Antibody variants against a Bacteroidota DUF3037 protein

The starting design is an antibody Fv modelled against helices, strands and loops of a DUF3037 domain-containing protein from Bacteroidota.

Target sequence: MPEKTLYEYAVVRLVPRVEREEFINVGVALYCRKNRFANVLFHIDETRAHLLCPDVDLEMIRKHLESFVKICVGDKDGGKLATLDLTERFRWLTANRSTVIQCSPVHPGLCNDPAVTLQLLFEKLVL

Starting design: VH: QVQLQESGPGLVKPSETLSLTCTVSGFSVSDSFLHWVRQAPGKGLEWLGVIRPDGNTYYNTPFTSRLTISVDTSKNQFSLKLSSVTAADTAVYYCARSIAGGRYHWGQGTLVTVSS VL: EIVLTQSPDFQSVTPKEKVTITCRASQSVSNFLHWYQQKPDQSPKLLIKHIFQSVSGIPSRFSGSGSGTDFTLTINSLEAEDAATYYCQQSLKGPSTFGQGTKLEIK

Predicted structure:
Amino acid sequence: MPEKTLYEYAVVRLVPRVEREEFINVGVALYCRKNRFANVLFHIDETRAHLLCPDVDLEMIRKHLESFVKICVGDKDGGKLATLDLTERFRWLTANRSTVIQCSPVHPGLCNDPAVTLQLLFEKLVL
Amino acid sequence: QVQLQESGPGLVKPSETLSLTCTVSGFSVSDSFLHWVRQAPGKGLEWLGVIRPDGNTYYNTPFTSRLTISVDTSKNQFSLKLSSVTAADTAVYYCARSIAGGRYHWGQGTLVTVSS
Amino acid sequence: EIVLTQSPDFQSVTPKEKVTITCRASQSVSNFLHWYQQKPDQSPKLLIKHIFQSVSGIPSRFSGSGSGTDFTLTINSLEAEDAATYYCQQSLKGPSTFGQGTKLEIK
């Protein structure tokens, strides 16, 4: 019986017009230090995004989210930020910012398998 | 290391129930997305169903009346039962675990032949 | 159910050449599109995840591209060991579905 481990997650938000503070959930980022796990899943509901902002550039947003994933997982194509330690990458990605891609506050929890937990949270919060 | 291994009879008679077990290591069946997929000889991959971490099952439409997927947490195994088989059910059967993003880690597969 | 249609069904190829295989989805699958290689008598092996993301242990000659409904797997310099059947898989909506497969053979 595996012991549960501490994880932290944040919801990734699309904020098409930062000054309006309106958003939709587009992803979940999850970090578990003990398992050396950090990953992000994302999905944009195009209908909801266009209802919020008819002129939103979804292709530019997808490219931003891809960079977010590359930094989170430490991909070789993720630039200097992706070379940081796993904890530093998660803290940087979830830091409070005034950009079109923002994160919710970080929420702690306990899990058996962070990859399974990430999928469950993604289904609940984004899909 | 994550591993999945199918086991069960290689030959099943028509109208009987096909029963397979997947023995796993490197993860717990009780907190996993666990799938069965089959492949008829010379054909493509056909998804049969999933049991989710909460124990709920979802079966592909053609199989809803014949398929049961269940979990045995004490043995760290999960199983497939397919009732009323015919020659059309002859296939290689794979167990699989999906992980974040829904991609699979596959077992080795076991051939089940339905023949008189 | 989301249908994935691959093209071609079969291709005879020469080593060192570039090979492309396409996968078209009946509706958008976002970035939940993955590619697998299956050799005879073996289980499928993950090549590319989430359209283009690399998988540890997979040669760099394999790459993926596309978006939404149209996706491509590319083998930039074919090796003899790449003779296999290739499948795309969508994992956005249940039931998860697979393309019908593309068989590559060496000339």

All structures and binding effects here are model predictions, and experiments might show otherwise. Antibody residues are marked HC (heavy chain) or LC (light chain), and unmarked residues are the target's. Numbering runs sequentially along each chain.

HC Phe33 rests on Val116, Gln119 and Leu120 of a target helix, with HC Pro53 also against Leu120. HC Arg52 and HC Arg97 form salt bridges with Glu123 and Asp113, respectively, and HC Asp31 hydrogen-bonds to Asn112. LC Ser30 and LC Leu92 meet His43, LC Asn31 meets Phe42, LC Phe32 lies against Phe122, and LC Phe52 reaches Glu66 and Lys70.

1. Q: What happens with HC D31E + LC S30D?

A: Predicted binding is greatly reduced. HC Asp31 hydrogen-bonds to Asn112 and LC Ser30 touches His43, but the mutant cannot be placed reliably. We cannot tell whether the longer acid or the added charge is responsible.

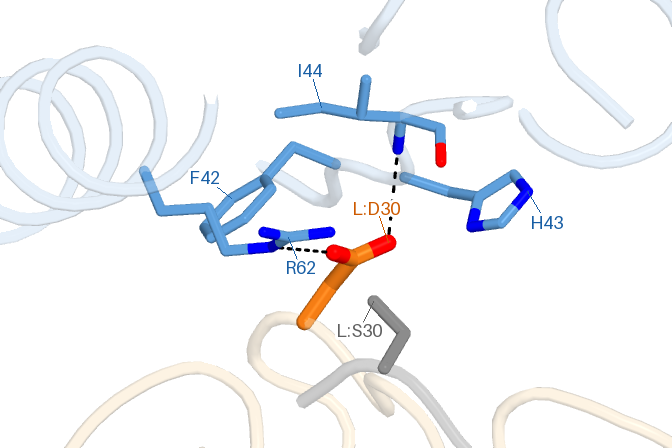
LC S30D near Phe42, His43, Ile44 and Arg62, with the old side chain gray, the new one orange and target residues blue. In every panel, a dashed line is a polar contact in that particular model; the text counts only contacts that most of the models share.

2. Q: How does HC S32Y + LC S96Y fare?

A: It is predicted to improve binding and becomes the best design so far. Neither serine holds a steady target contact, nor does LC Tyr96. HC Tyr32, however, hydrogen-bonds to Asp113 and lies against it and Val116. Nearby contacts shift: HC Ile99 gains Ala115 and Val116, while HC Arg97 loses its salt bridge and HC Gly101 its backbone hydrogen bond to Gln119. HC Tyr32 offers a plausible explanation, but neither substitution is tested alone.

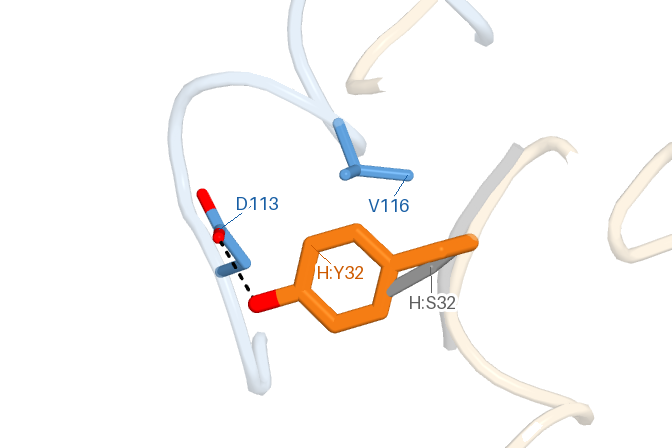
HC S32Y with target Asp113 and Val116.

3. Q: What does HC F33L do?

A: The calculation disfavors it. In CDR-H1, HC Phe33 covers Gln119 and Leu120, whereas leucine only grazes them, and HC Tyr32 loses its hydrogen bond to Asp113. Some light-chain contacts appear, but the broad ring seems to fit this helix better.

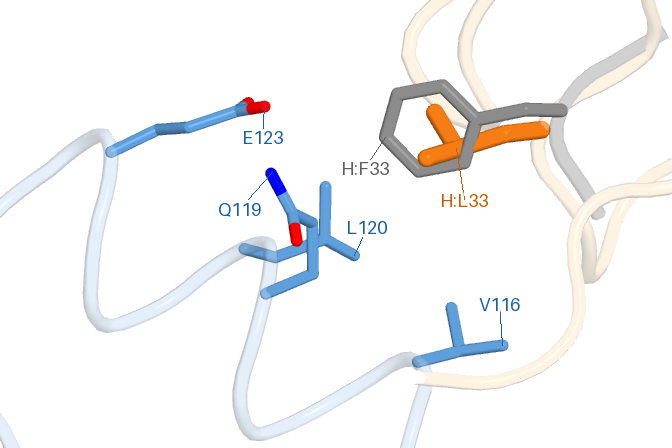
HC F33L with target Val116, Gln119, Leu120 and Glu123.

4. Q: And LC H50Y, in CDR-L2?

A: Predicted binding is essentially unchanged, so histidine stays. LC His50 only brushes Asn39 and Leu41. Tyrosine settles against Leu41, but that extra contact apparently adds little.

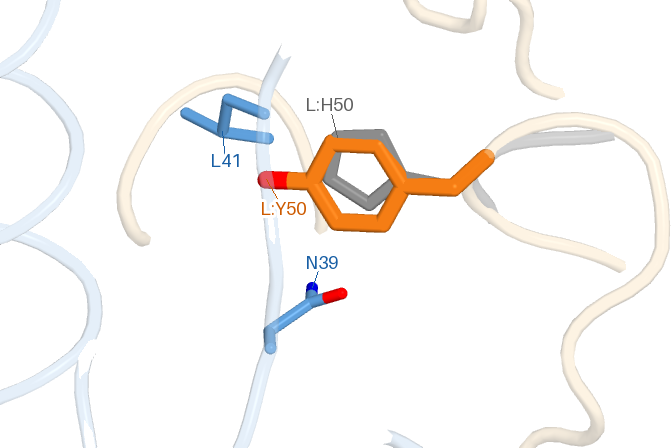
LC H50Y beside target Asn39 and Leu41.

5. Q: What should we expect from HC A100S + LC S30L?

A: The pair is expected to hurt binding badly. In the best design so far, HC Ala100 touches Gln119, and LC Ser30 hydrogen-bonds to His43 and the Phe42 backbone. Leucine has no hydroxyl for such bonding, which may matter, but the mutant's placement is uncertain and either substitution could contribute.

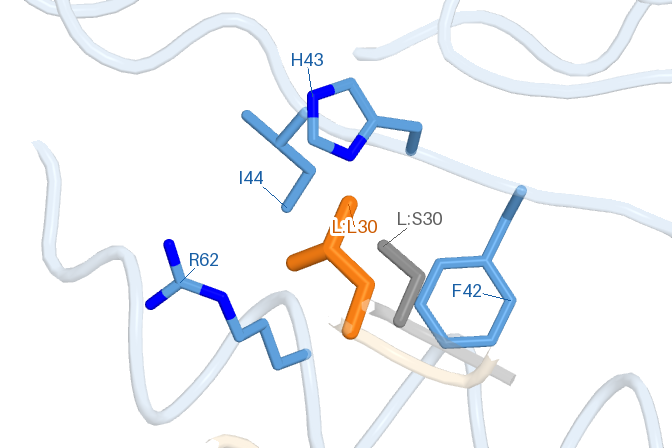
LC S30L laid onto the earlier design's pose, with target Phe42, His43, Ile44 and Arg62.

6. Q: Where does LC F32V + LC Q53W lead?

A: To much weaker predicted binding. LC Phe32 sits against Leu41 and Phe122, and LC Gln53 hydrogen-bonds to Asn39. Valine may be too short or tryptophan too bulky, but no dependable model of the complex emerges to settle it.

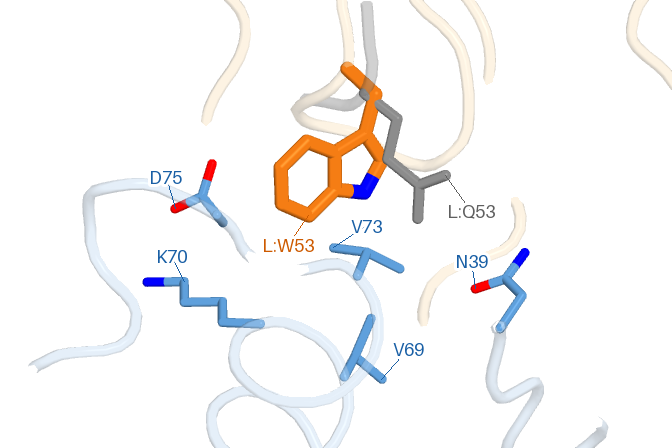
LC Q53W with target Asn39, Val69, Lys70, Val73 and Asp75.

7. Q: What is the effect of HC I99E, in CDR-H3?

A: The calculation strongly favors it, making this the best design so far. Glutamate keeps isoleucine's contacts with Ala115 and Val116, yet brings a negative charge close to Asp113, which would ordinarily repel it. Elsewhere, LC Phe52 gains Val69 and HC Pro53 loses Leu120. These contacts do not explain so large a gain.

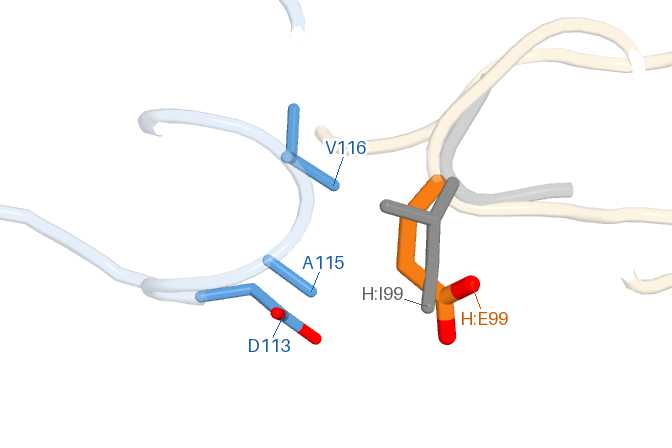
HC I99E with target Asp113, Ala115 and Val116.

8. Q: How about HC F33M + LC H50E?

A: This mutant is predicted to impair binding severely. LC Glu50 gains a hydrogen bond to Asn39, which histidine scarcely reaches. Meanwhile, HC Phe33's contact with Gln119 and Leu120 gives way to methionine's glancing touch on Gln119 and Glu123. As with leucine, losing the ring is a likely cost, though the glutamate may contribute too.

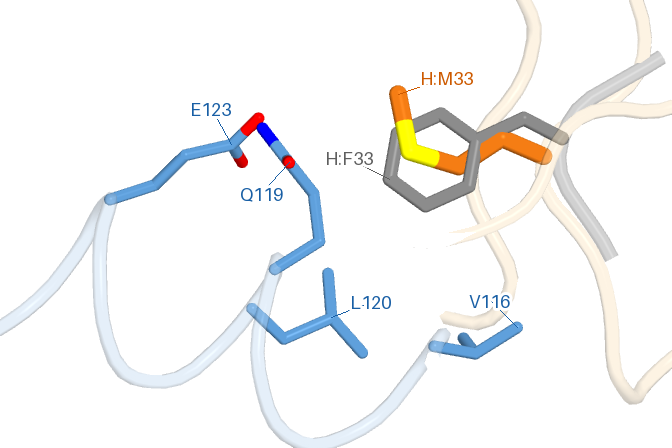
HC F33M with target Val116, Gln119, Leu120 and Glu123.

9. Q: What comes of LC F52Y + LC L92M?

A: Predicted binding falls sharply. LC Phe52 lies across Val69, Lys70, Val73 and Asp75, and LC Leu92 touches His43. Both substitutions look conservative, yet the mutant has no trustworthy position on the target, so the cause stays open.

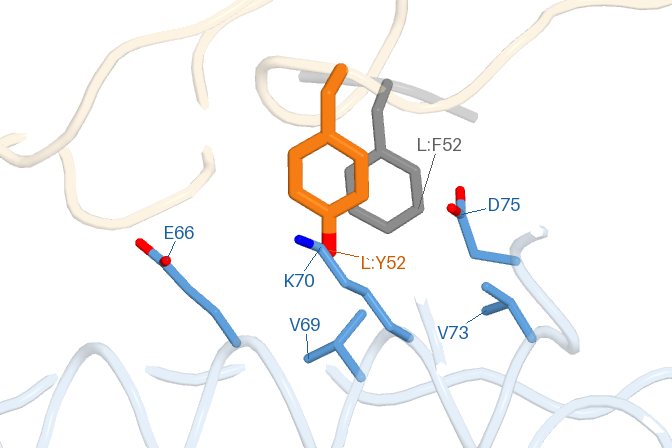
LC F52Y with target Glu66, Val69, Lys70, Val73 and Asp75.

10. Q: How does LC S30Y + LC F32L compare?

A: It is strongly disfavored by the calculation. LC Tyr30 touches Phe42, His43 and Ile44, trading serine's hydrogen bonds for one to the Ile44 backbone. LC Leu32 still meets Leu41 and Phe122, while LC Phe52 loses Val69. The original hydrogen bonds, the ring against Phe122, or both may be worth more than their replacements.

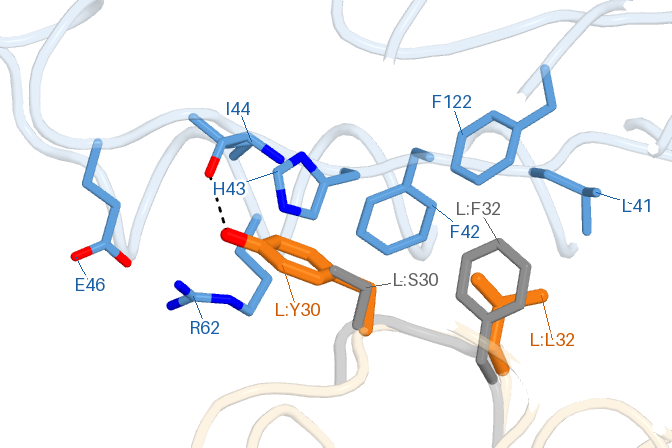
LC S30Y + LC F32L with target residues including Leu41, Phe42, His43, Ile44 and Phe122.

11. Q: What follows from LC S30L + LC N31Y?

A: A large loss of predicted binding. LC Ser30 and LC Asn31 hydrogen-bond to the backbone of a target strand, at Phe42 and Val40 respectively. Larger side chains may disrupt this close polar fit, although the mutant's own contacts cannot be modelled with confidence.

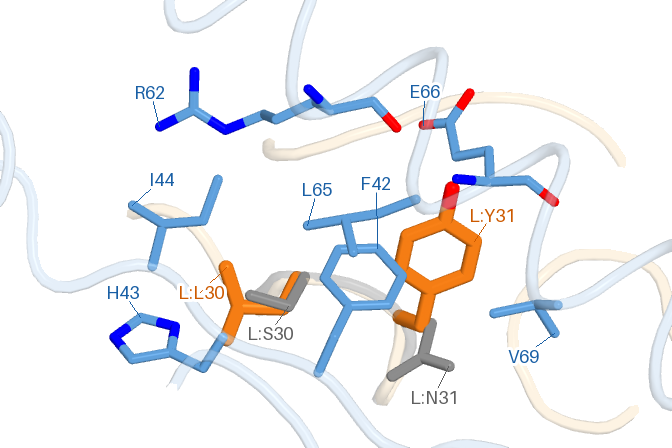
LC S30L + LC N31Y laid onto the earlier design's pose, near target Phe42, His43, Ile44 and Glu66.

12. Q: What does HC Y32R + HC A100H bring?

A: It is expected to hurt binding considerably. HC Arg32 forms a salt bridge with Asp113 but lacks tyrosine's contact with Val116, and HC Asp31 loses its hydrogen bond to Asn112. HC His100 touches Gln119, as alanine does. The charge pair apparently cannot offset the lost contacts, or perhaps histidine's bulk.

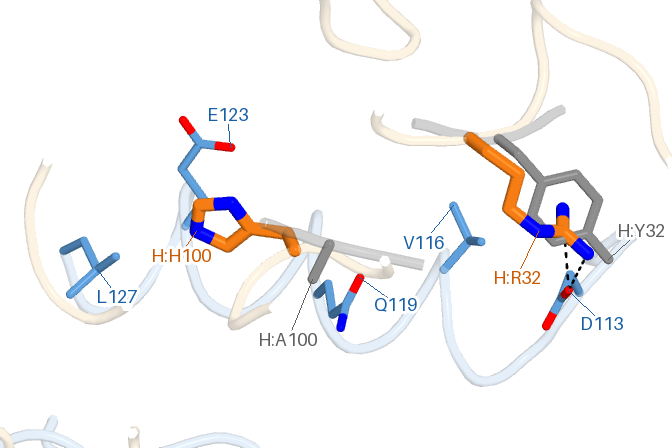
HC Y32R + HC A100H with target Asp113, Val116, Gln119, Glu123 and Leu127.

13. Q: And HC R103L + HC Y104A?

A: Predicted binding is improved, and this becomes the best design so far. HC Arg103 only skims Ala115, while HC Tyr104 and both new residues lack steady target contacts. Elsewhere, HC Phe33 gains Val116 and LC Asn31 gains a hydrogen bond to the Phe42 backbone, as HC Glu99 and HC Ala100 loosen their contacts. The benefit may be indirect, through a reshaped CDR-H3.

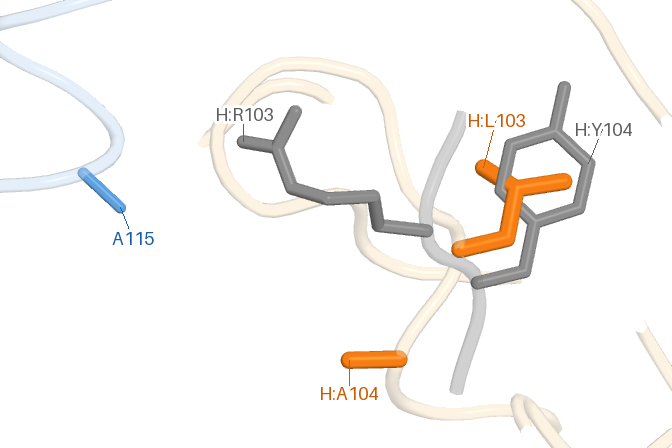
HC R103L + HC Y104A with target Ala115.

14. Q: What happens with HC E99K + LC N31G?

A: Predicted binding stays about level, and the pair is not kept. HC Glu99 now hardly reaches Ala115, whereas lysine contacts Ala115 and Val116 and forms a salt bridge with Asp113. LC Gly31 gives up asparagine's hydrogen bonds to the Val40 and Phe42 backbone, and LC Ser30 loses its own to Phe42. A gain and a loss may be cancelling.

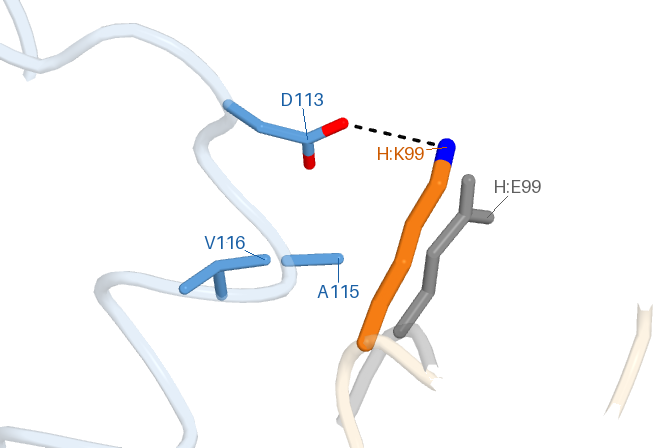
HC E99K with target Asp113, Ala115 and Val116.

15. Q: How does HC D31S + HC Y32N fare?

A: It is predicted to impair binding. The hydrogen bonds from HC Asp31 to Asn112 and HC Tyr32 to Asp113 disappear, leaving faint contacts with Asn112 and Val116. HC Arg97 regains its salt bridge, but LC Asn31 loses its bond to Phe42. The smaller side chains seem unable to hold this target loop as closely.

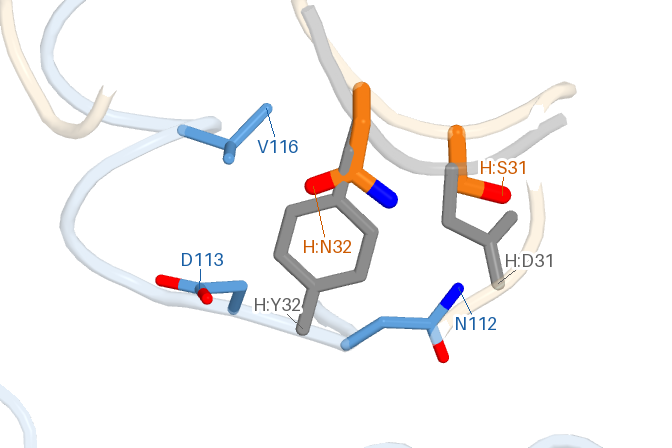
HC D31S + HC Y32N with target Asn112, Asp113 and Val116.

The best design overall is mutant 13, carrying HC S32Y + HC I99E + HC R103L + HC Y104A + LC S96Y. Its predicted binding is far better than the starting design's, and its interface is modelled with confidence.

Final design: VH: QVQLQESGPGLVKPSETLSLTCTVSGFSVSDYFLHWVRQAPGKGLEWLGVIRPDGNTYYNTPFTSRLTISVDTSKNQFSLKLSSVTAADTAVYYCARSEAGGLAHWGQGTLVTVSS VL: EIVLTQSPDFQSVTPKEKVTITCRASQSVSNFLHWYQQKPDQSPKLLIKHIFQSVSGIPSRFSGSGSGTDFTLTINSLEAEDAATYYCQQSLKGPYTFGQGTKLEIK

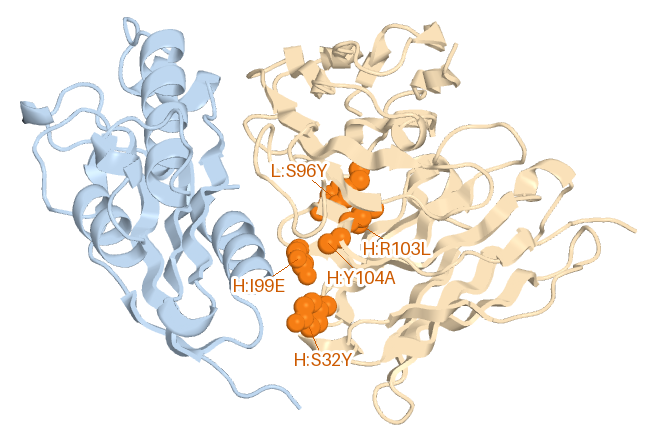
The whole final complex, with the target pale blue, the binder pale orange and side chains that differ from the start as orange spheres.

What does this target want from a binder? Along the helix from Val116 to Glu123, the predictions favor an aromatic ring at HC Phe33, accompanied by HC Pro53 on Leu120 and HC Arg52 pairing with Glu123. At the adjoining loop, they favor HC Asp31 and HC Tyr32, which hydrogen-bond to Asn112 and Asp113. In CDR-H3, they prefer HC Glu99 to isoleucine, and HC Leu103 with HC Ala104 to the original pair, for reasons the contacts leave unclear.

Along the strand from Asn39 to His43, the favored designs keep small hydrogen-bonding side chains at LC Ser30 and LC Asn31, plus polar LC Gln53. Hydrophobic contact comes from LC Phe32 on Leu41 and Phe122, LC Leu92 on His43, and LC Phe52 around Val69 and Val73. Much of this evidence comes from paired substitutions, but the predictions argue against enlarging LC Ser30, replacing the interface phenylalanines, or giving up a well-seated ring for a salt bridge.